# Side-chain replacements in a nanobody against a Rhodobacterales STAS domain-containing protein

The surface covered by the nanobody was a largely helical face of its target, a STAS domain-containing protein from Rhodobacterales. Leucine, isoleucine and valine side chains lay there among arginines, histidines and glutamines, and adjoining loops completed the site. All structures and outcomes described here were computed, and none was tested in the laboratory.

Target sequence: MPDIHFHALGPGRARSGEDPLIPFLIGARHAPVTISARDVPRLDAHRLQVLLVAQRQWAADGAEFRLTDLSPGFRDGLERLGLDGDHFDGEVQA

Starting nanobody sequence: QVQLQESGGGLVQAGGSLRLSCAASGSDFIFNMMGWYRQAPGKLRELVAAIDSGGFTIYADSVKGRFTISRDNAKNTVYLQMNSLKAEDTAVYYCNALGFTEKALYDYWGQGTQVTVSS

Modelled complex:
Amino acid sequence: MPDIHFHALGPGRARSGEDPLIPFLIGARHAPVTISARDVPRLDAHRLQVLLVAQRQWAADGAEFRLTDLSPGFRDGLERLGLDGDHFDGEVQA
Amino acid sequence: QVQLQESGGGLVQAGGSLRLSCAASGSDFIFNMMGWYRQAPGKLRELVAAIDSGGFTIYADSVKGRFTISRDNAKNTVYLQMNSLKAEDTAVYYCNALGFTEKALYDYWGQGTQVTVSS
């Protein structure tokens, strides 16, 4: 079977605890990952920083990093921070 | 034990400038991303600017064109140059550093430095 790791982002940030995204990324290091933002109506800035760091780390590792199902609200958040709304839609170039 | 130490905060008149610094000590690796958040009384903490180890930057829309983030990787230090300050920039400014290693993602925060902009 393909060794693809999948994570669905929760709808909000963890106010009292660690974001489950973090242990997922640690456990999936060096393997291809797909992360769905289907349930995320708005961009959380700290979560964005984690995603940006992960994207670059996976590229450096030579492994596929995919973020999918971005809502319009999420994409608007990216643009307010100076990123293209489609920043995560393409593959990171090797 | 990593410690983030902010400096450079204070009282300044509207239209003025301040330069914040945040030095990371106790770590021998370069953080993947460092940045600044701020929190005004009665409001949620918000991202101001962040910069990765390669110089890629992001800015909140409210500070774009007025604030500049930079870093010195050799000193493990991040800076925020704040120009054309406005009353709405009044907040406690917090340094943040993210480091992704083989076994962990480290997320460190400073204690904050007060910036007060008087009209």
């Amino acid at each position: 079977m393909p060794d693809i790791h999948f994570h669905a982002l929760g709808p909000g940030r963890a106010r009292s605890g660690e974001d489950p995204l973090i242990p997922f990324l640690i456990g999936a290091r060096h393997a291809p990952v797909t992360i769905s933002a289907r349930d995320v109506p708005r961009l959380d800035a700290h979560r964005l920083q984690v995603l940006l760091v992960a994207q670059r780390q996976w590229a450096a590792d030579g492994a596929e990093f995919r973020l999918t199902d971005l809502s319009p609200g999420f994409r608007d958040g990216l643009e307010r921070l100076g990123l293209d709304g489609d920043h995560f839609d393409g593959e990171v170039q090797a | 034990q990593v410690q983030l130490q902010e400096s450079g905060g204070g009282l300044v008149q509207a239209g003025g400038s301040l330069r914040l610094s945040c030095a990371a000590s106790g770590s021998d690796f370069i953080f993947n991303m460092m940045g600044w958040y701020r929190q005004a009384p009665g409001k949620l903490r918000e991202l101001v600017a962040a910069i990765d180890s390669g110089g890629f930057t992001i800015y909140a829309d409210s500070v774009k064109g007025r604030f500049t983030i930079s870093r010195d990787n050799a000193k493990n230090t991040v800076y925020l140059q704040m120009n054309s300050l406005k009353a709405e920039d009044t907040a406690v400014y917090y340094c943040n550093a993210l480091g992704f290693t083989e076994k962990a993602l480290y997320d460190y925060w400073g204690q904050g430095t007060q910036v007060t902009v008087s009209s």

Residues were numbered sequentially along each chain, without an antibody numbering scheme. In the starting model, the binder used its framework and all three complementarity-determining loops (CDR1, CDR2 and CDR3). Each mutant was made from, and compared with, the incumbent, meaning the best design up to that point.

## 1. Lys103 to Phe

Binder Lys103, in CDR3, only grazed target Ile26. Its replacement by Phe was predicted to leave the stability of the complex about the same and was not kept. The ring also just brushed target Ile26, although binder Leu105 now rested against that residue. Position 103 was probably too peripheral to bury a hydrophobic group.

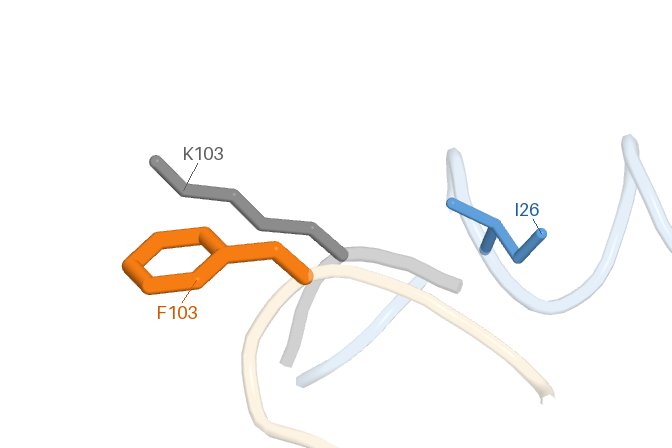
Binder Lys103 to Phe beside target Ile26, with the old side chain in gray, the new one in orange and the target in blue. Throughout, dashed lines are the polar contacts of just the one model drawn; a bond that most other predictions lack is treated as absent in the text.

## 2. Phe56 to Leu

In CDR2, binder Phe56 lay against target Leu83. Changing it to Leu was predicted to stabilize the complex, and this mutant became the incumbent. Leu56 touched both target Leu83 and Leu52, and binder Ile58 also reached target Leu52. The smaller, branched side chain may have fitted among these leucines more closely than a flat ring.

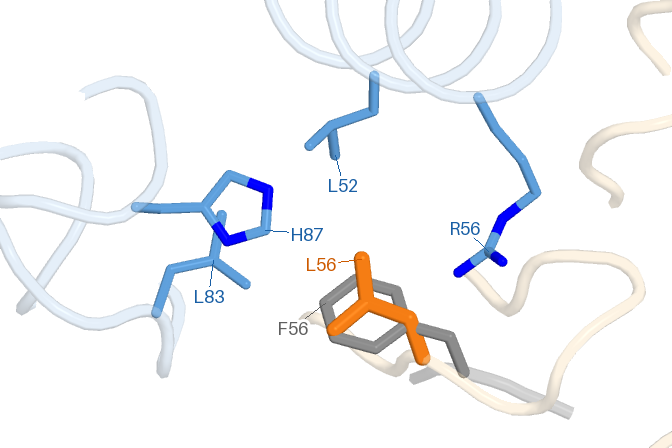
Binder Phe56 to Leu, with target Leu52, Arg56, Leu83 and His87.

## 3. Ile58 to Arg

Binder Ile58, also in CDR2, sat against target Leu52, Leu81 and Leu83. Arg at this position was predicted to destabilize the complex severely, so Ile was retained. The arginine made only glancing contact with those leucines and target Gln49, while binder framework residue Tyr37 lost its hydrogen bonds to target Gln49 and the His46 backbone. A long, charged side chain probably could not settle into this nonpolar patch and disturbed the interface nearby.

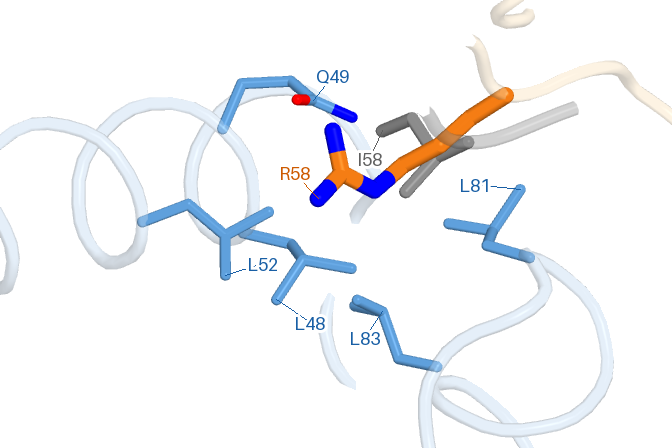
Binder Ile58 to Arg, with target Leu48, Gln49, Leu52, Leu81 and Leu83.

## 4. Asp52 to Glu, Leu56 to Asp and Thr101 to Val

This mutant altered binder Asp52, which formed a salt bridge with target Arg56; binder Leu56, which touched target Leu52 and Leu83; and CDR3 residue Thr101, whose backbone hydrogen-bonded to target Arg29. Together the replacements were predicted to destabilize the complex, and none was kept.

Glu52 and Asp56 both paired with target Arg56, but the leucine contacts of position 56 disappeared. Val101 lacked the backbone bond, and binder Glu102 lost its links to target Arg29 and His30. Trading nonpolar packing for a second charge on the same arginine may have been costly, though no replacement could be blamed individually.

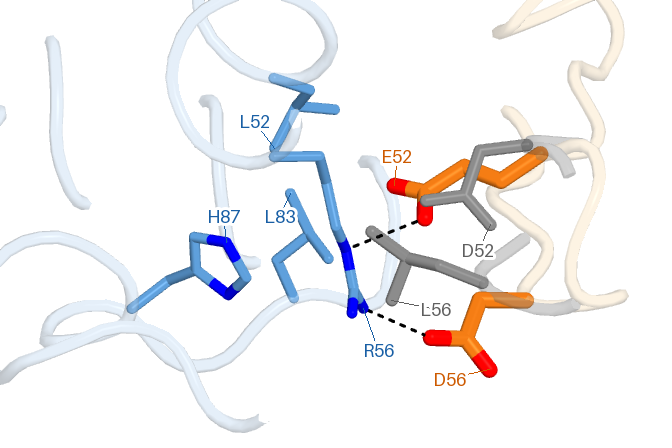
Binder Leu56 to Asp and Asp52 to Glu, with target Leu52, Arg56, Leu83 and His87.

## 5. Thr57 to Asp, Tyr59 to Phe and Asp107 to Gln

In CDR2, binder Thr57 skimmed target Leu81 and Leu83, and binder Tyr59 shared a backbone hydrogen bond with target Leu81. In CDR3, Asp107 hydrogen-bonded to target His46. Replacing all three was predicted to destabilize the complex, and the incumbent stood.

Phe59 and Gln107 preserved those hydrogen bonds, but binder Leu56 lost touch with target Leu52. Placing the charge of Asp57 near target Leu83, or removing a charge beside target His46, might have contributed; the effects were not separated.

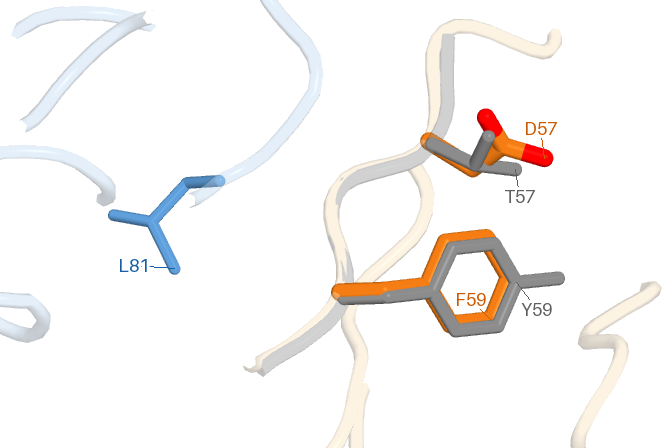
Binder Tyr59 to Phe and Thr57 to Asp, with target Leu81.

## 6. Ile58 to Leu

Binder Ile58, in contact with target Leu52, Leu81 and Leu83, was exchanged for its isomer. Predicted stability was essentially unchanged, and Ile stayed. Leu58 still lay against target Leu52 and Leu83, though no longer Leu81. Set beside the arginine result, this suggested that nonpolar character mattered more than exact branching.

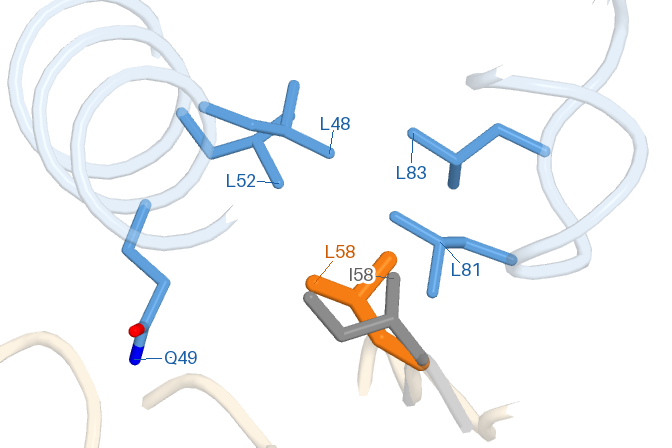
Binder Ile58 to Leu, with target Leu48, Gln49, Leu52, Leu81 and Leu83.

## 7. Thr101 to Trp

The backbone of binder Thr101 hydrogen-bonded to target Arg29. Trp was predicted neither to stabilize nor to destabilize the complex appreciably and was not adopted. It found no lasting contact with the target. Binder Glu102 gave up its salt bridge to target Arg29 and its hydrogen bond to target His30, but gained a backbone bond to that arginine. These polar contacts seemed able to rearrange at little cost.

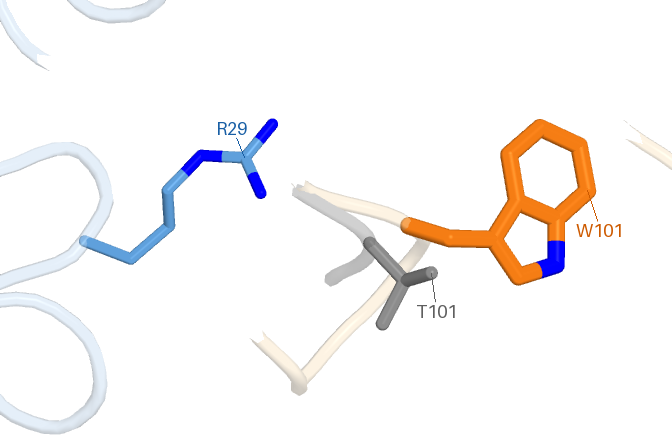
Binder Thr101 to Trp, with target Arg29.

## 8. Phe100 to Leu

Binder Phe100, in CDR3, lay among target Leu25, Val53, Ala54, Gln57 and Trp58. Leu in its place was predicted to stabilize the complex and joined Leu56 in the incumbent. The new side chain touched only target Val53 and Gln57, while binder Asp52 added close contact with target Arg56. The contacts did not readily explain the gain; the ring may have been slightly too bulky for the site.

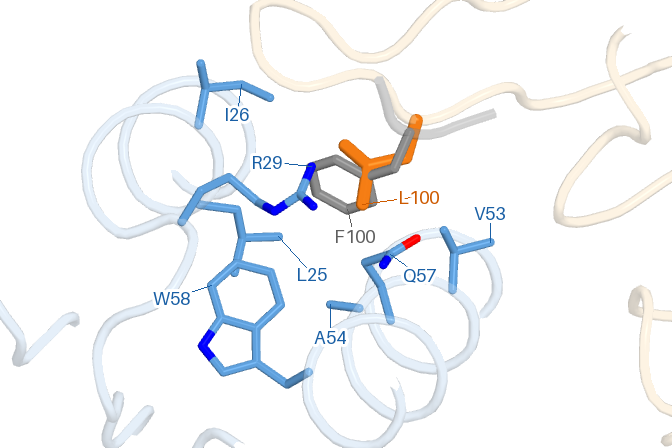
Binder Phe100 to Leu, with target Leu25, Ile26, Arg29, Val53, Ala54, Gln57 and Trp58.

## 9. Gly55 to Ser

Binder Gly55, in CDR2, had no persistent contact with the target. With Ser there, the complex was predicted to be about as stable as before, and Gly was retained. Ser55 did not engage the target either, which probably accounted for the tolerance, although binder Asp52 lay less snugly against target Arg56.

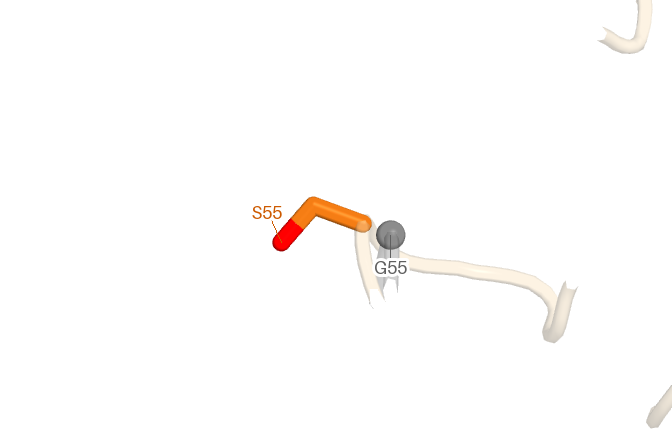
Binder Gly55 to Ser, with no target residue near enough to be drawn.

## 10. Thr101 to Asp

Asp was substituted for binder Thr101, which held target Arg29 through its backbone. No appreciable change in stability was predicted, and the incumbent remained. Asp101 made the same backbone hydrogen bond but formed no salt bridge, so its charge apparently went unused despite the neighboring arginine.

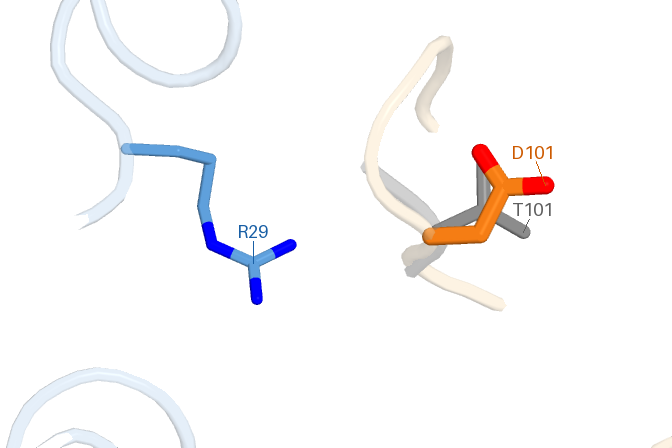
Binder Thr101 to Asp, with target Arg29.

## 11. Leu100 to His

Binder Leu100 rested on target Val53 and Gln57. His was predicted to destabilize the complex greatly and was discarded. It kept both contacts and also lay against target Arg29, forming a hydrogen bond, while binder Leu56 parted from target Leu52. Since both Phe and Leu had fared better, a likely explanation was that partly burying a polar ring cost more than the new bond repaid.

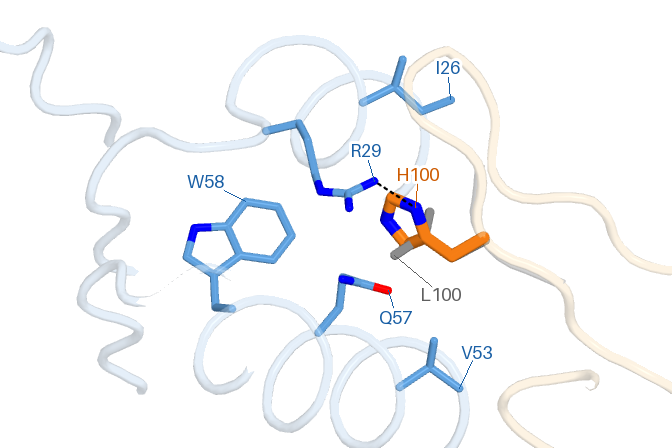
Binder Leu100 to His, with target Ile26, Arg29, Val53, Gln57 and Trp58.

## 12. Ala104 to Pro

Binder Ala104, in CDR3, made only faint contact with target Ile26. A large destabilization of the complex was predicted for Pro, so Ala was kept. Pro104 touched target Ile26 just as lightly, but binder Leu100 shifted from target Val53 to Ala54, and binder Glu102 lost its salt bridge with target Arg29 and its packing against target His30. Proline restricts the backbone and lacks an amide hydrogen, so it probably distorted the loop.

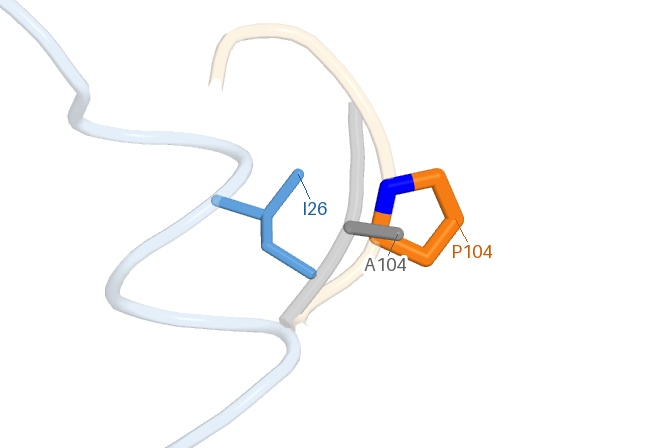
Binder Ala104 to Pro, with target Ile26.

## 13. Thr101 to Ser

This replacement removed a methyl group from binder Thr101, the backbone partner of target Arg29. Its predicted effect on the complex was neutral, and it was not carried forward. Ser101 maintained the hydrogen bond, as might be expected for an interaction made by the main chain.

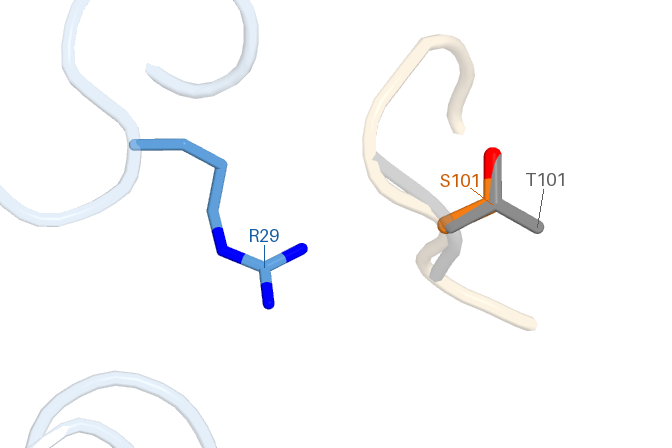
Binder Thr101 to Ser, with target Arg29.

## 14. Lys103 to Met

Binder Lys103, still at the fringe of target Ile26, was changed to an uncharged residue of similar length. The predicted stability hardly moved, and Lys remained. Like Phe before it, Met103 only grazed target Ile26, again suggesting that this position offered little to a nonpolar side chain.

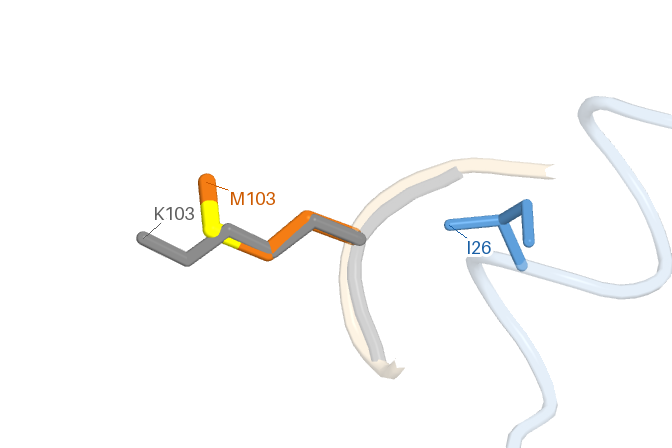
Binder Lys103 to Met, with target Ile26.

## 15. Gly54 to Glu

In CDR2, binder Gly54 lightly touched target Arg56. Glu was predicted to leave the complex about equally stable and was not kept. It lay against that arginine without forming a salt bridge, while binder Asp52 lost its own packing there. One contact appeared simply to have been exchanged for another.

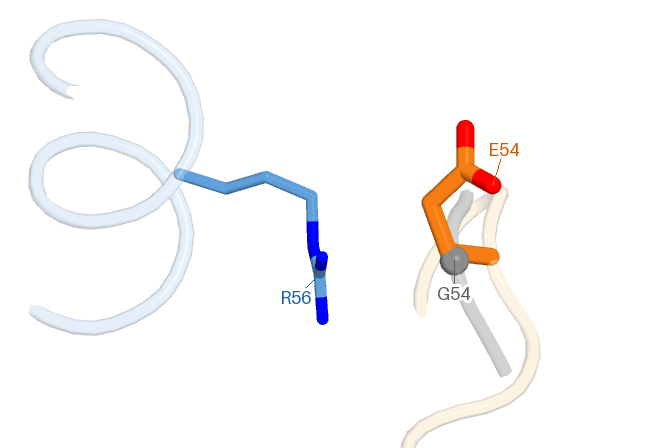
Binder Gly54 to Glu, with target Arg56.

## 16. Ile58 to Leu in the Leu100 background

In the incumbent carrying Leu100, binder Ile58 touched target Leu48, Leu52, Leu81 and Leu83. Leu was again predicted to make little difference to stability, and Ile was retained. Leu58 kept all these partners except target Leu81, supporting the inference that the patch accepted either aliphatic shape.

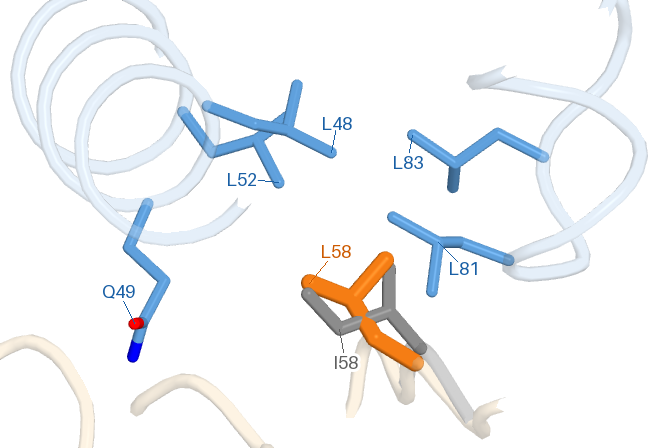
Binder Ile58 to Leu, shown among target Leu48, Gln49, Leu52, Leu81 and Leu83.

## 17. Phe29 to Ser, Leu98 to Arg and Gly99 to Leu

Binder Leu98, in CDR3, lay against target Gln49 and Val53, whereas its neighbor Gly99 and CDR1 residue Phe29 had no sustained target contact. The combined replacements were predicted to stabilize the complex, and all three entered the incumbent.

Arg98 hydrogen-bonded to target Gln49, while Ser29 and Leu99 made no regular contact. Binder Ile58 gained packing against target Gln49 and lost it against target Leu52, and binder Tyr37 no longer rested on that glutamine, though still bonded to it. The new hydrogen bond may have helped, but so may changes in loop shape, and the credit could not be assigned.

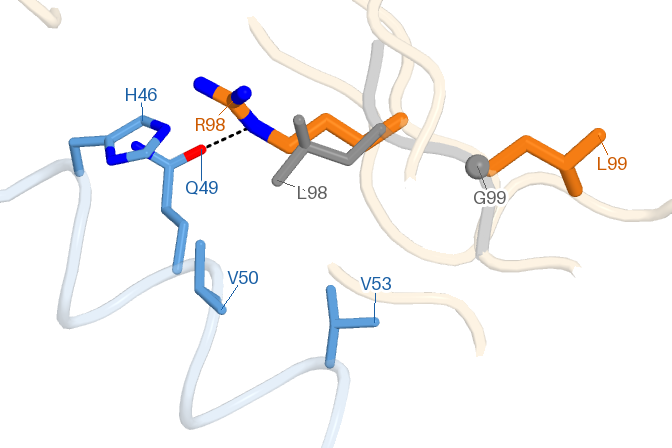
Binder Leu98 to Arg and Gly99 to Leu, with target His46, Gln49, Val50 and Val53.

## The resulting design

Mutant 17 was the best design overall. It carried Phe29 to Ser, Phe56 to Leu, Leu98 to Arg, Gly99 to Leu and Phe100 to Leu. Together these were predicted to stabilize the complex greatly relative to the start, and the interface was modelled with confidence.

Final nanobody sequence: QVQLQESGGGLVQAGGSLRLSCAASGSDSIFNMMGWYRQAPGKLRELVAAIDSGGLTIYADSVKGRFTISRDNAKNTVYLQMNSLKAEDTAVYYCNARLLTEKALYDYWGQGTQVTVSS

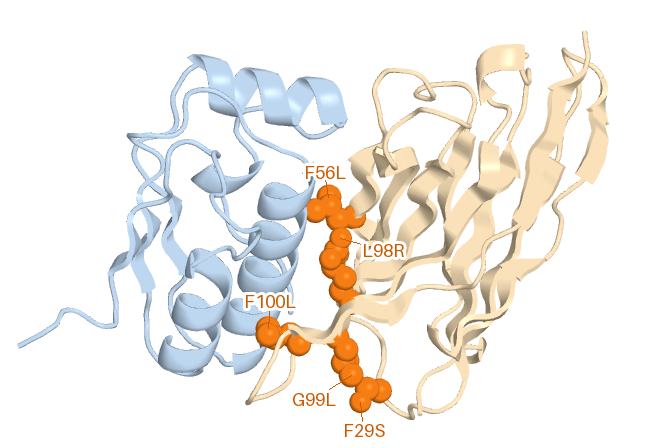
The whole final complex, with the target in pale blue, the binder in pale orange and side chains that differ from the start as orange spheres.

## What the predictions favored against this target

The predictions favored medium-sized aliphatic side chains on the target's nonpolar surfaces. Binder Leu56 and Ile58 (or Leu58) covered the leucine patch around target Leu52 and Leu83, and binder Leu100 covered target Val53 and Gln57. At binder positions 56 and 100, single replacements showed a preference for Leu over Phe. Binder Met33, Leu47 and Leu105 supplied further packing but were never varied.

Polar contacts accompanied this packing in the final model: binder Asp52 with target Arg56, binder Tyr37 and Arg98 with target Gln49, binder Asn32 with target Gln57, and binder Glu102 with target Arg29 and His30. None of these binder residues was changed on its own, and Arg98 was favored only as part of a set with Ser29 and Leu99. Binder Tyr59 and Thr101 bonded through their backbones. The single replacements tried at binder positions 54, 55, 101 and 103 were tolerated without benefit.

The predictions argued most strongly against Arg at binder position 58, His at 100 and Pro at 104, and less directly against Asp at 56 or 57, each tried only in combination. They favored a binder that kept charged and polar groups off the nonpolar patches, preserved the shape of CDR3, and relied on well-fitting side chains more than on bulky ones.